# Reshaping a minibinder's interface with molybdopterin-guanine dinucleotide biosynthesis protein B

The target is molybdopterin-guanine dinucleotide biosynthesis protein B from Chengkuizengella.

Target sequence: MKKPKVIQVVGYKNTGKTTLICKLIEKLQSAGYMVGVIKHDAHEFELDMEGRDTWMYQKAGAHSIAITSDKGNETCIIHKKYTPLNEIIKNMKDKDIIIVEGFKLEKYQKIVMIKSEDDIELLSSLENVIAAVTWIPVEFNEIPVFSINDIHSISSVIYPEK

Starting binder sequence: MTLAEARRKFPVGAPVYFEDPDQDDDDDDPEAVVLAVFKFRGKLYARIRTYDGYYGKYLILRVRVLRLRLIQ

Structure prediction before any mutation:
Amino acid sequence: MKKPKVIQVVGYKNTGKTTLICKLIEKLQSAGYMVGVIKHDAHEFELDMEGRDTWMYQKAGAHSIAITSDKGNETCIIHKKYTPLNEIIKNMKDKDIIIVEGFKLEKYQKIVMIKSEDDIELLSSLENVIAAVTWIPVEFNEIPVFSINDIHSISSVIYPEK
Amino acid sequence: MTLAEARRKFPVGAPVYFEDPDQDDDDDDPEAVVLAVFKFRGKLYARIRTYDGYYGKYLILRVRVLRLRLIQ
Repeated sequence: MKKPKVIQVVGYKNTGKTTLICKLIEKLQSAGYMVGVIKHDAHEFELDMEGRDTWMYQKAGAHSIAITSDKGNETCIIHKKYTPLNEIIKNMKDKDIIIVEGFKLEKYQKIVMIKSEDDIELLSSLENVIAAVTWIPVEFNEIPVFSINDIHSISSVIYPEK
Repeated sequence: MTLAEARRKFPVGAPVYFEDPDQDDDDDDPEAVVLAVFKFRGKLYARIRTYDGYYGKYLILRVRVLRLRLIQ
């Protein structure tokens, strides 16, 4: 794959963003695609456990930590720095698809979650909206609208299936 | 709520919390300051100023008034 397809999932909290993303990962992975995920988090997060060697290295001031495991076939890297979304994406160029939760002001193609009529304004206030995923009956002439339960159709917007 | 009522509740300079699409389900609402309240196509909006740590700067956002709460 020359370049991954990037799609954002944006919506107010409690609209099912994480659930939809997980279902999309399952669907796309089962179809043979390599899927990456990026999440915006406005708060601190803890991926390392207090008391582990790597946690202690971070407390001592390390700017980067890496853990790699031959048994788990996994690598985790933590950088103590600001990293823009476009640079994170560049580090995932081996993926077919990158799903981005949030980053409302970024200008990649977006799927917007609509749980109530109060959420509909996001469709006009966000850039590059290509679909809405809804809990309620709503229609737009400009973009496709899918029920929250229609994972097949939603995934086909991202990558057409046979 | 009328525009006059919204302007009284959220005067220019008022500190507010606002609902942000970039929040996780468990996140606290972020803080902002009201810059203006106005009506557009029958709906009440506010222009707010908030600091965004990811971009490292203040942002000016347009949000529905129904997304705001006064900081008490």

All structures and outcomes described here are computed predictions, plausible but untested by experiment.

## The central loop and its flanks

The first variant combines P21M, D22Y and Y55I, and is predicted to bind more weakly than the starting design. In the binder's central loop, Pro21 rests against the target's Tyr12 and Leu122, while Asp22 forms a salt bridge with target Lys104. On another loop, Tyr55 hydrogen-bonds to target Glu106. With all three replaced, the binder cannot be placed reliably, so the starting design remains the parent, the best design so far on which each variant is built.

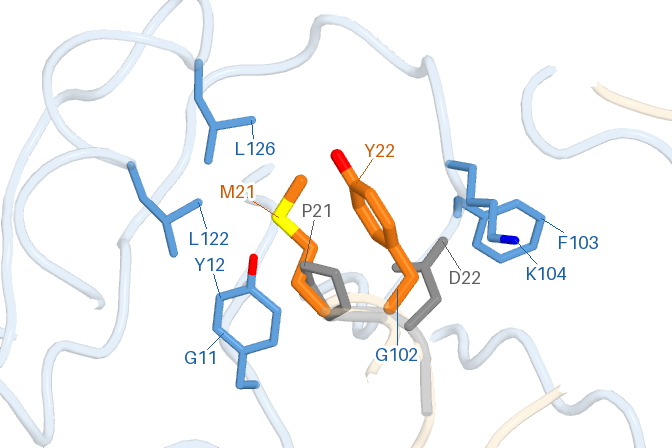
D22Y and P21M near target Tyr12, Phe103 and Lys104, with old side chains in gray, new ones in orange and target residues in blue. The close-ups each come from a single predicted structure, whose polar contacts are dashed; some don't hold up in repeat predictions, and the text doesn't count them.

Y45H, L66M and R67E together bring a large predicted loss. The parent's Arg67 lies against target Tyr12 and pairs with target Asp119, its Leu66 touches target Asp118, and its Tyr45 has no steady partner. The variant has no dependable pose, but a glutamate at position 67 would plausibly be repelled by this acidic patch.

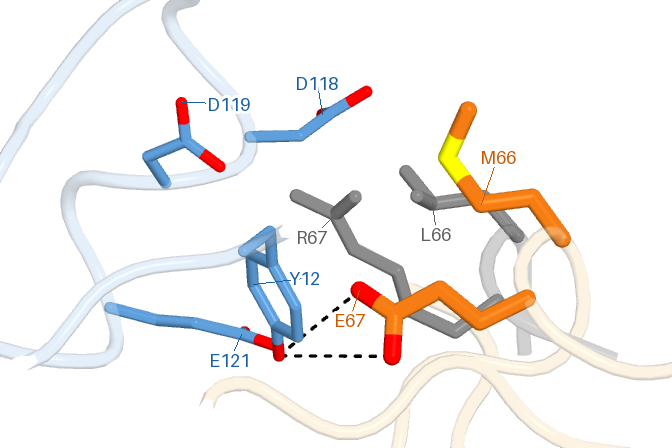
R67E and L66M beside target Tyr12, Asp118 and Asp119.

D22F alone is predicted to improve binding. The aspartate's salt bridge and hydrogen bonds to the target backbone disappear, but phenylalanine keeps the packing against target Gly102, Phe103 and Lys104 and also reaches Val10, Lys110 and Leu126. The binder's Pro21 trades a backbone hydrogen bond with target Lys17 for one with target Gly11. Covering this partly hydrophobic pocket seems to be worth more than the polar bonds given up. Phe22 is carried forward.

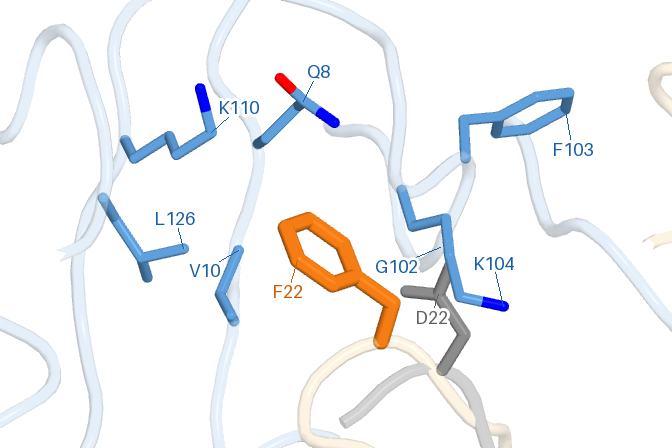
D22F among target Val10, Phe103, Lys104, Lys110 and Leu126.

With Q23S, D24N and L61E added, the design comes out ahead in the prediction. The binder's Asp24 pairs with target Lys39 but also sits near the target's acidic Asp41 and Glu101. Neutral Asn24 probably eases that repulsion, and it hydrogen-bonds to the backbone of target His40 while binder Asp26 takes over the salt bridge. The backbone of Ser23 bonds to target Lys17, and Glu61, on the fourth strand, forms a new salt bridge with target Lys104. Any of these could contribute, and all three substitutions join the parent.

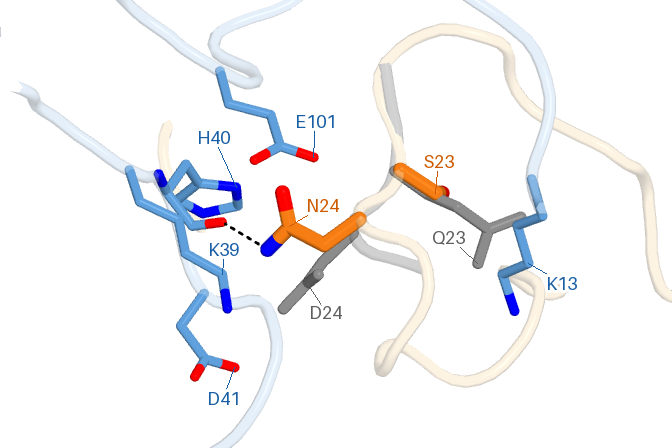
D24N and Q23S with target Lys13, Lys39, His40, Asp41 and Glu101.

## The rim of the interface

A variant carrying K43M, D52S and K57E is expected to be a weaker binder. Lys43, on the binder's third strand, makes a salt bridge with target Glu121 that methionine cannot replace. The binder's Asp52 and Lys57 only graze the target, so the missing charge pair is the likeliest cause, though it is not tested alone.

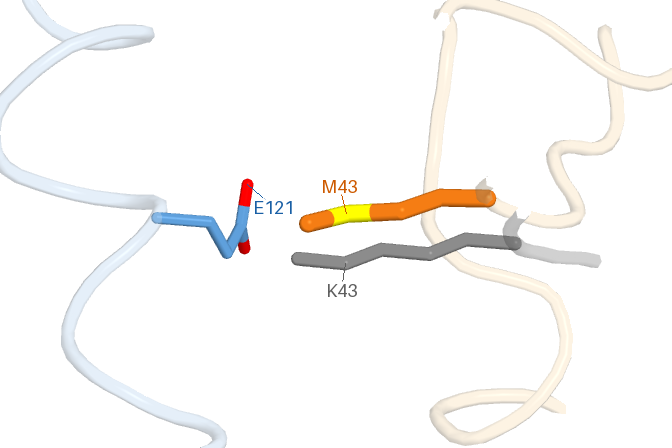
K43M opposite target Glu121.

P15R, I48V and L66F leave predicted binding about the same, and are not kept. The binder's strand positions 15 and 48 have no lasting contact with the target before or after. Phe66 leans on target Asp118 much as leucine does, while binder Arg67 loses its hydrogen bond to that residue's backbone.

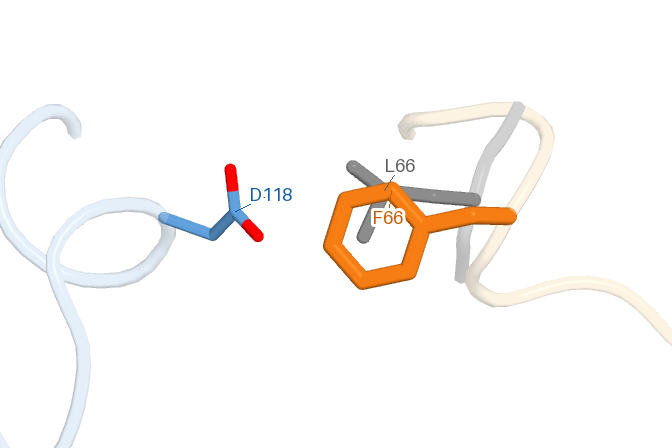
L66F next to target Asp118.

L66F returns alongside D28P and L68M, and the result is a predicted gain. Pro28 only skims target Lys13 and His43, like the aspartate before it, and Met68 makes no steady contact. New hydrogen bonds appear elsewhere, from the binder's Asn24, Asp27 and Tyr45 to the target's Asp41, Ala42 backbone and Glu121, respectively. Proline may stiffen the central loop while thinning its crowded negative charge, but its share cannot be separated from the others. This variant becomes the parent.

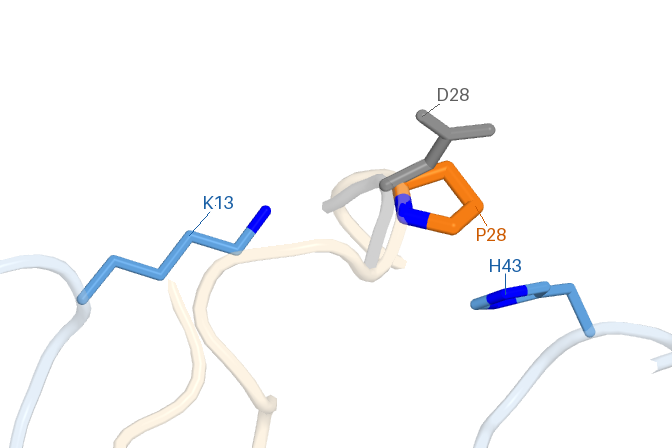
D28P near target Lys13 and His43.

## Aromatic contacts and charge pairs

E19K, F22E and E61D are predicted to impair binding severely, and no clear binding mode emerges. In the parent, Glu19 lies against target Tyr12 and Glu61 pairs with target Lys104. Both contacts may suffer, and F22E replaces the ring beside target Val10 and Leu126 with a charge that would be costly to bury.

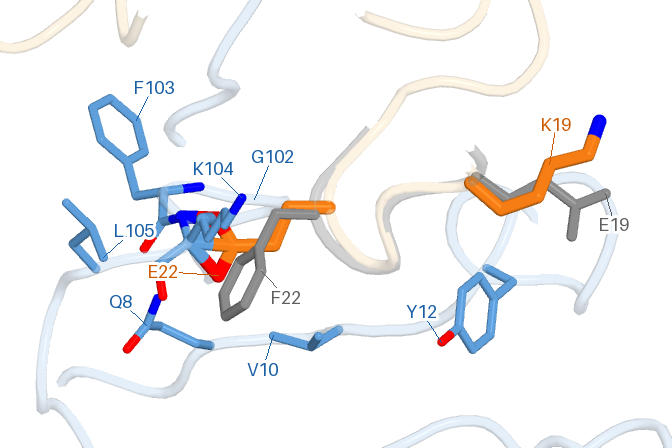
F22E and E19K with target Val10, Tyr12, Phe103 and Lys104.

The combination of D25N, Y54F and K57Y comes out far behind in the prediction. Asn25 keeps a hydrogen bond to the backbone of target Asn14 but gives up the salt bridge with target Lys17. Lacking a hydroxyl, Phe54 loses the bonds to the target backbone at Thr83 and Leu85, and slips away from target His40 and Phe103. Binder position 57 hardly engages either way, which points to the lost charge, the lost hydroxyl or both.

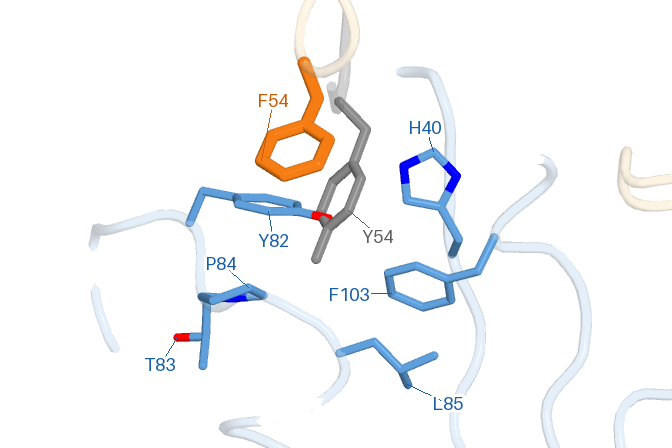
Y54F among target His40, Tyr82, Thr83, Leu85 and Phe103.

With E19N, D20R and E61Q, the design is expected to be a much weaker binder. The parent holds target Lys104 through both Asp20 and Glu61. Reversing one charge and neutralizing the other would dismantle that arrangement, although the variant's placement is too uncertain to show this or to reveal the part played by its Asn19.

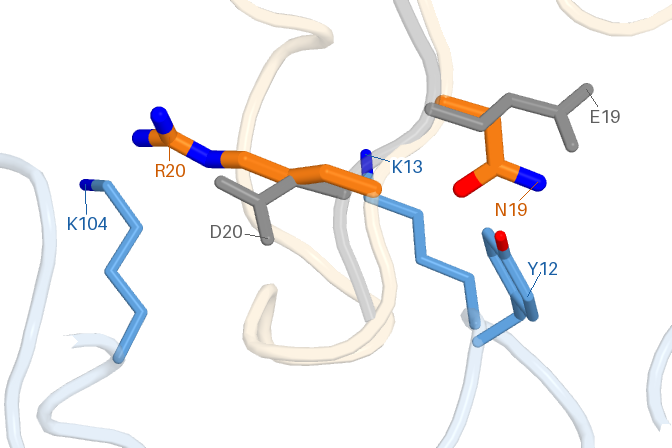
D20R and E19N near target Tyr12, Lys13 and Lys104.

D27A, Y45S and R67I produce a large predicted loss, with no trustworthy pose. Each removes a polar link to the target: Asp27 to His43 and the Ala42 backbone, Tyr45 to Glu121, and Arg67 to Asp119. The shorter or nonpolar replacements probably loosen separate parts of the interface at once.

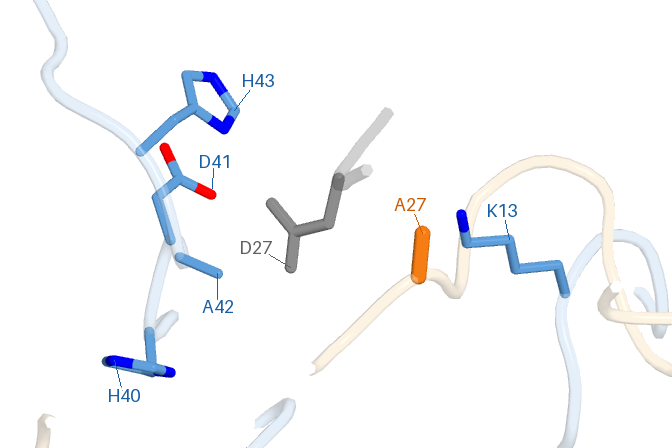
D27A laid onto the parent's pose, beside target Lys13, Ala42 and His43.

The variant with D20E, F22Q and Y55K is predicted to bind far more weakly. It removes both the ring in the target's Val10 pocket and the ring spanning target Phe103, Leu105 and Glu106, and it finds no convincing position. Losing that aromatic surface seems more serious than lengthening the binder's acid at position 20, but the effects are entangled.

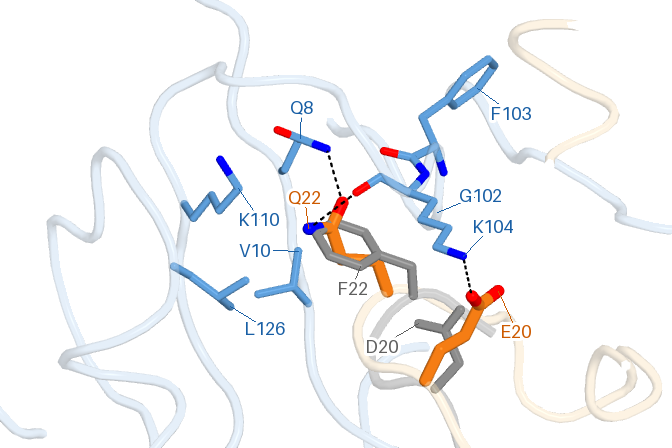
F22Q and D20E with target Val10, Phe103, Lys104 and Leu126.

On its own, Y55M is predicted to impair binding. Methionine still touches target Leu105, but loses tyrosine's packing against target Phe103 and Glu106, along with its hydrogen bonds to Glu106 and the Leu105 backbone. The binder's Tyr54 picks up target Glu106 while letting go of His40 and Thr83. A flexible hydrophobic chain apparently does only part of the job of a ring that can also hydrogen-bond.

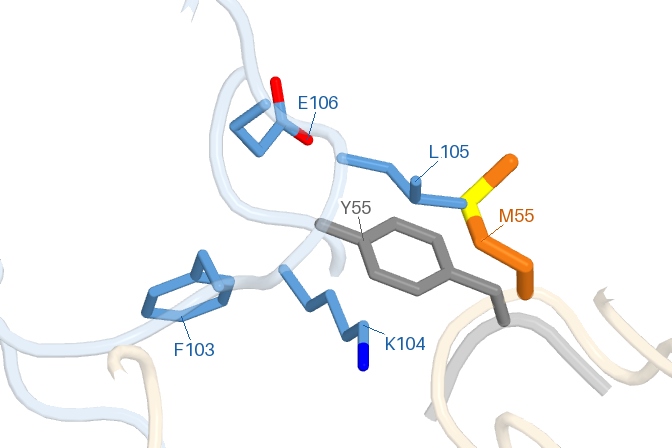
Y55M against target Phe103, Leu105 and Glu106.

Together, D26T, L59F and E61R fall far behind the parent in the prediction. Thr26 cannot keep the salt bridge with target Lys39, and Arg61 puts a positive charge beside target Lys104, where glutamate supplies attraction. Phe59 retains contact with target Leu105 but not Lys104. Binder Asp52 now pairs with that lysine, evidently without making up the difference.

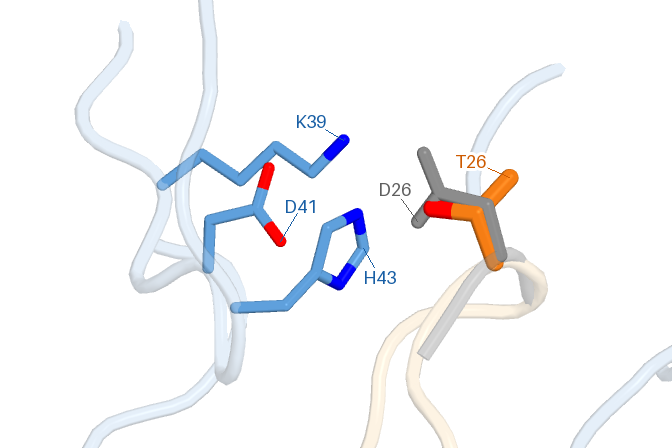
D26T near target Lys39, Asp41 and His43.

## Along the central loop

F18L, D25E and D26N are expected to make a much weaker binder. Glu25 keeps its charge yet loses aspartate's bonds to target Lys17 and the Asn14 backbone, suggesting that length matters here. Asn26 keeps roughly the same shape but loses the salt bridge with target Lys39. Binder position 18, on the first strand, has little contact to lose, though it could support the fold. Even conservative substitutions can disrupt a closely fitted loop.

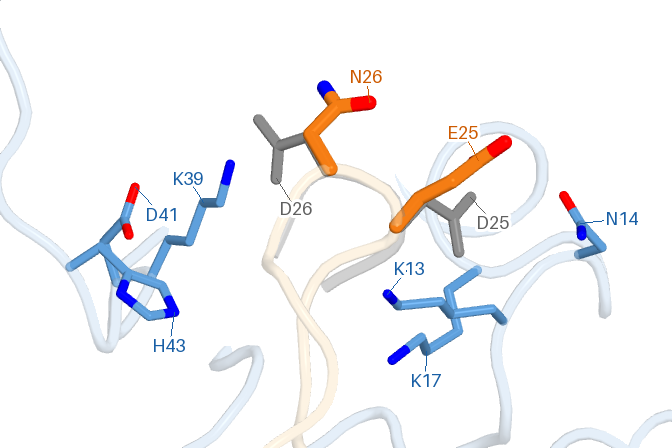
D25E and D26N with target Lys13, Asn14, Lys17 and Lys39.

A large predicted loss follows from E19V, P21K and F22L, and the binder's position becomes uncertain. The parent's Pro21 fits against target Gly11, Tyr12 and Leu122, and its rigid ring may help aim the neighboring Phe22. Lysine would relax that constraint, while leucine may fill the pocket less completely than phenylalanine.

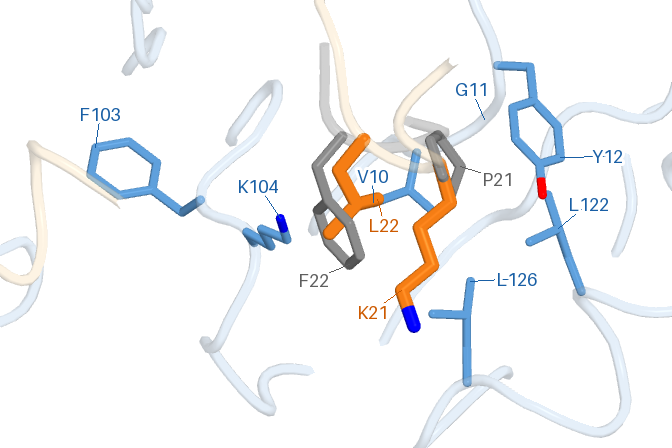
F22L and P21K among target Val10, Gly11, Tyr12 and Leu122.

Introducing P21D, F22D and N24D is predicted to impair binding greatly, leaving no reliable complex to inspect. The last two restore starting residues, giving up the ring in the pocket and returning an acid to the vicinity of target Asp41 and Glu101. Since the starting design does dock with those aspartates, losing Pro21 or adding yet more negative charge probably contributes too.

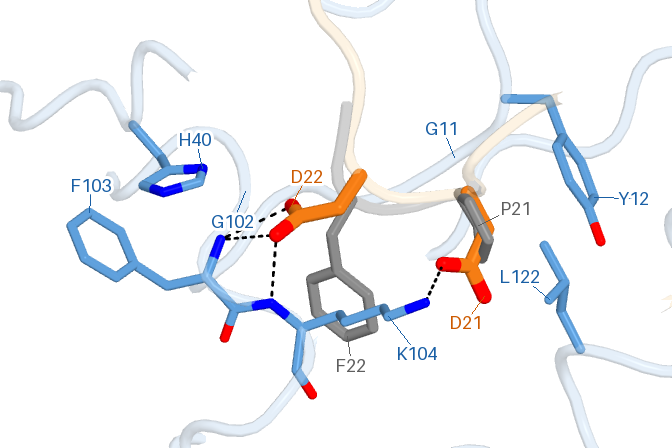
F22D and P21D near target Gly11, Tyr12, Phe103 and Lys104.

The variant bearing E19I, E61D and F66H is predicted to bind much more weakly. Yet each new residue keeps its target partner: Ile19 touches Tyr12, Asp61 pairs with Lys104, and His66 rests on Asp118. The hydrogen bond from binder Asn24 to target Asp41 is lost, but the contacts do not account for so large a drop.

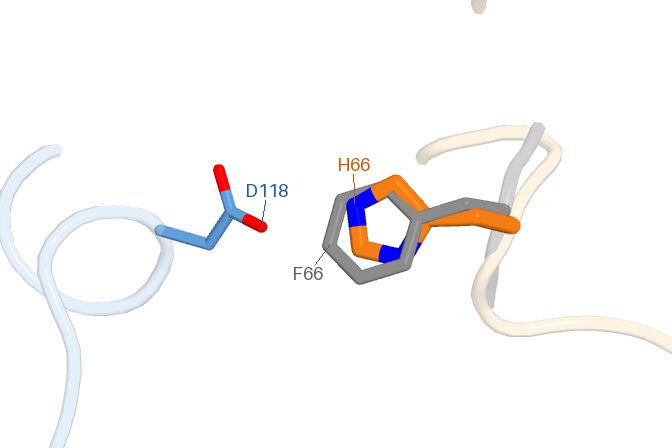
F66H beside target Asp118.

S23I leaves predicted binding essentially unchanged. Serine's backbone hydrogen bond to target Lys17 gives way to isoleucine packing against target Lys13, and binder Pro21 gains contact with target Val10. The exchanges appear to balance, and the parent keeps Ser23.

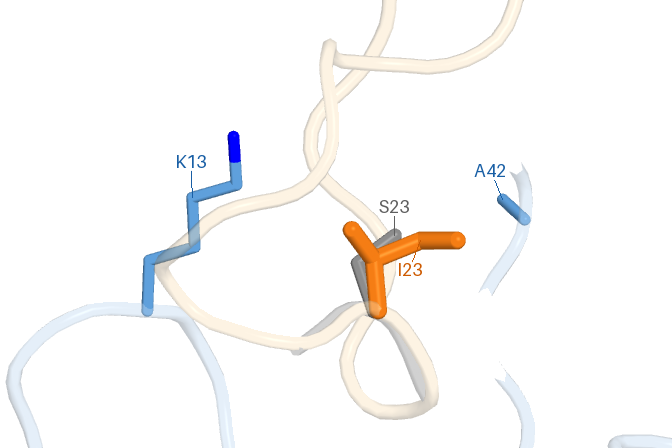
S23I with target Lys13 and Ala42.

## The interface as a whole

The best design carries D22F, Q23S, D24N, D28P, L61E, L66F and L68M. It is predicted to bind far more tightly than the starting design, and its interface is modelled with confidence.

Final binder sequence: MTLAEARRKFPVGAPVYFEDPFSNDDDPDPEAVVLAVFKFRGKLYARIRTYDGYYGKYLIERVRVFRMRLIQ

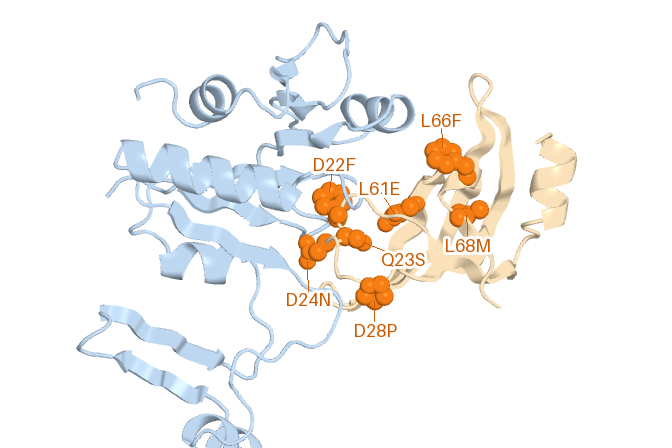
The final complex, with the target in pale blue, the binder in pale orange and side chains that differ from the start as orange spheres.

The predictions favor a binder loop that sets Pro21 against target Gly11 and Tyr12 and places Phe22 in the pocket around target Val10, Phe103 and Leu126. They also favor tyrosines at binder positions 54 and 55, which combine packing with hydrogen bonds. Phe22 and Tyr55 are supported by single substitutions, while the other preferences are inferred from combined changes.

Around these rings, the favored charges match their local partners: binder Asp25 with target Lys17, Asp26 with target Lys39, Asp20 and Glu61 with target Lys104, and Arg64 and Arg67 with the target's acidic Asp118, Asp119 and Glu121. Neutral asparagine appears to suit binder position 24, proline fits at 28, and position 23 accepts serine or isoleucine. The changes to avoid are those that accompany predicted losses: replacing Pro21, stripping the rings from positions 22 and 55 or the hydroxyl from 54, and reversing, neutralizing or resizing the charged side chains that pair with the target.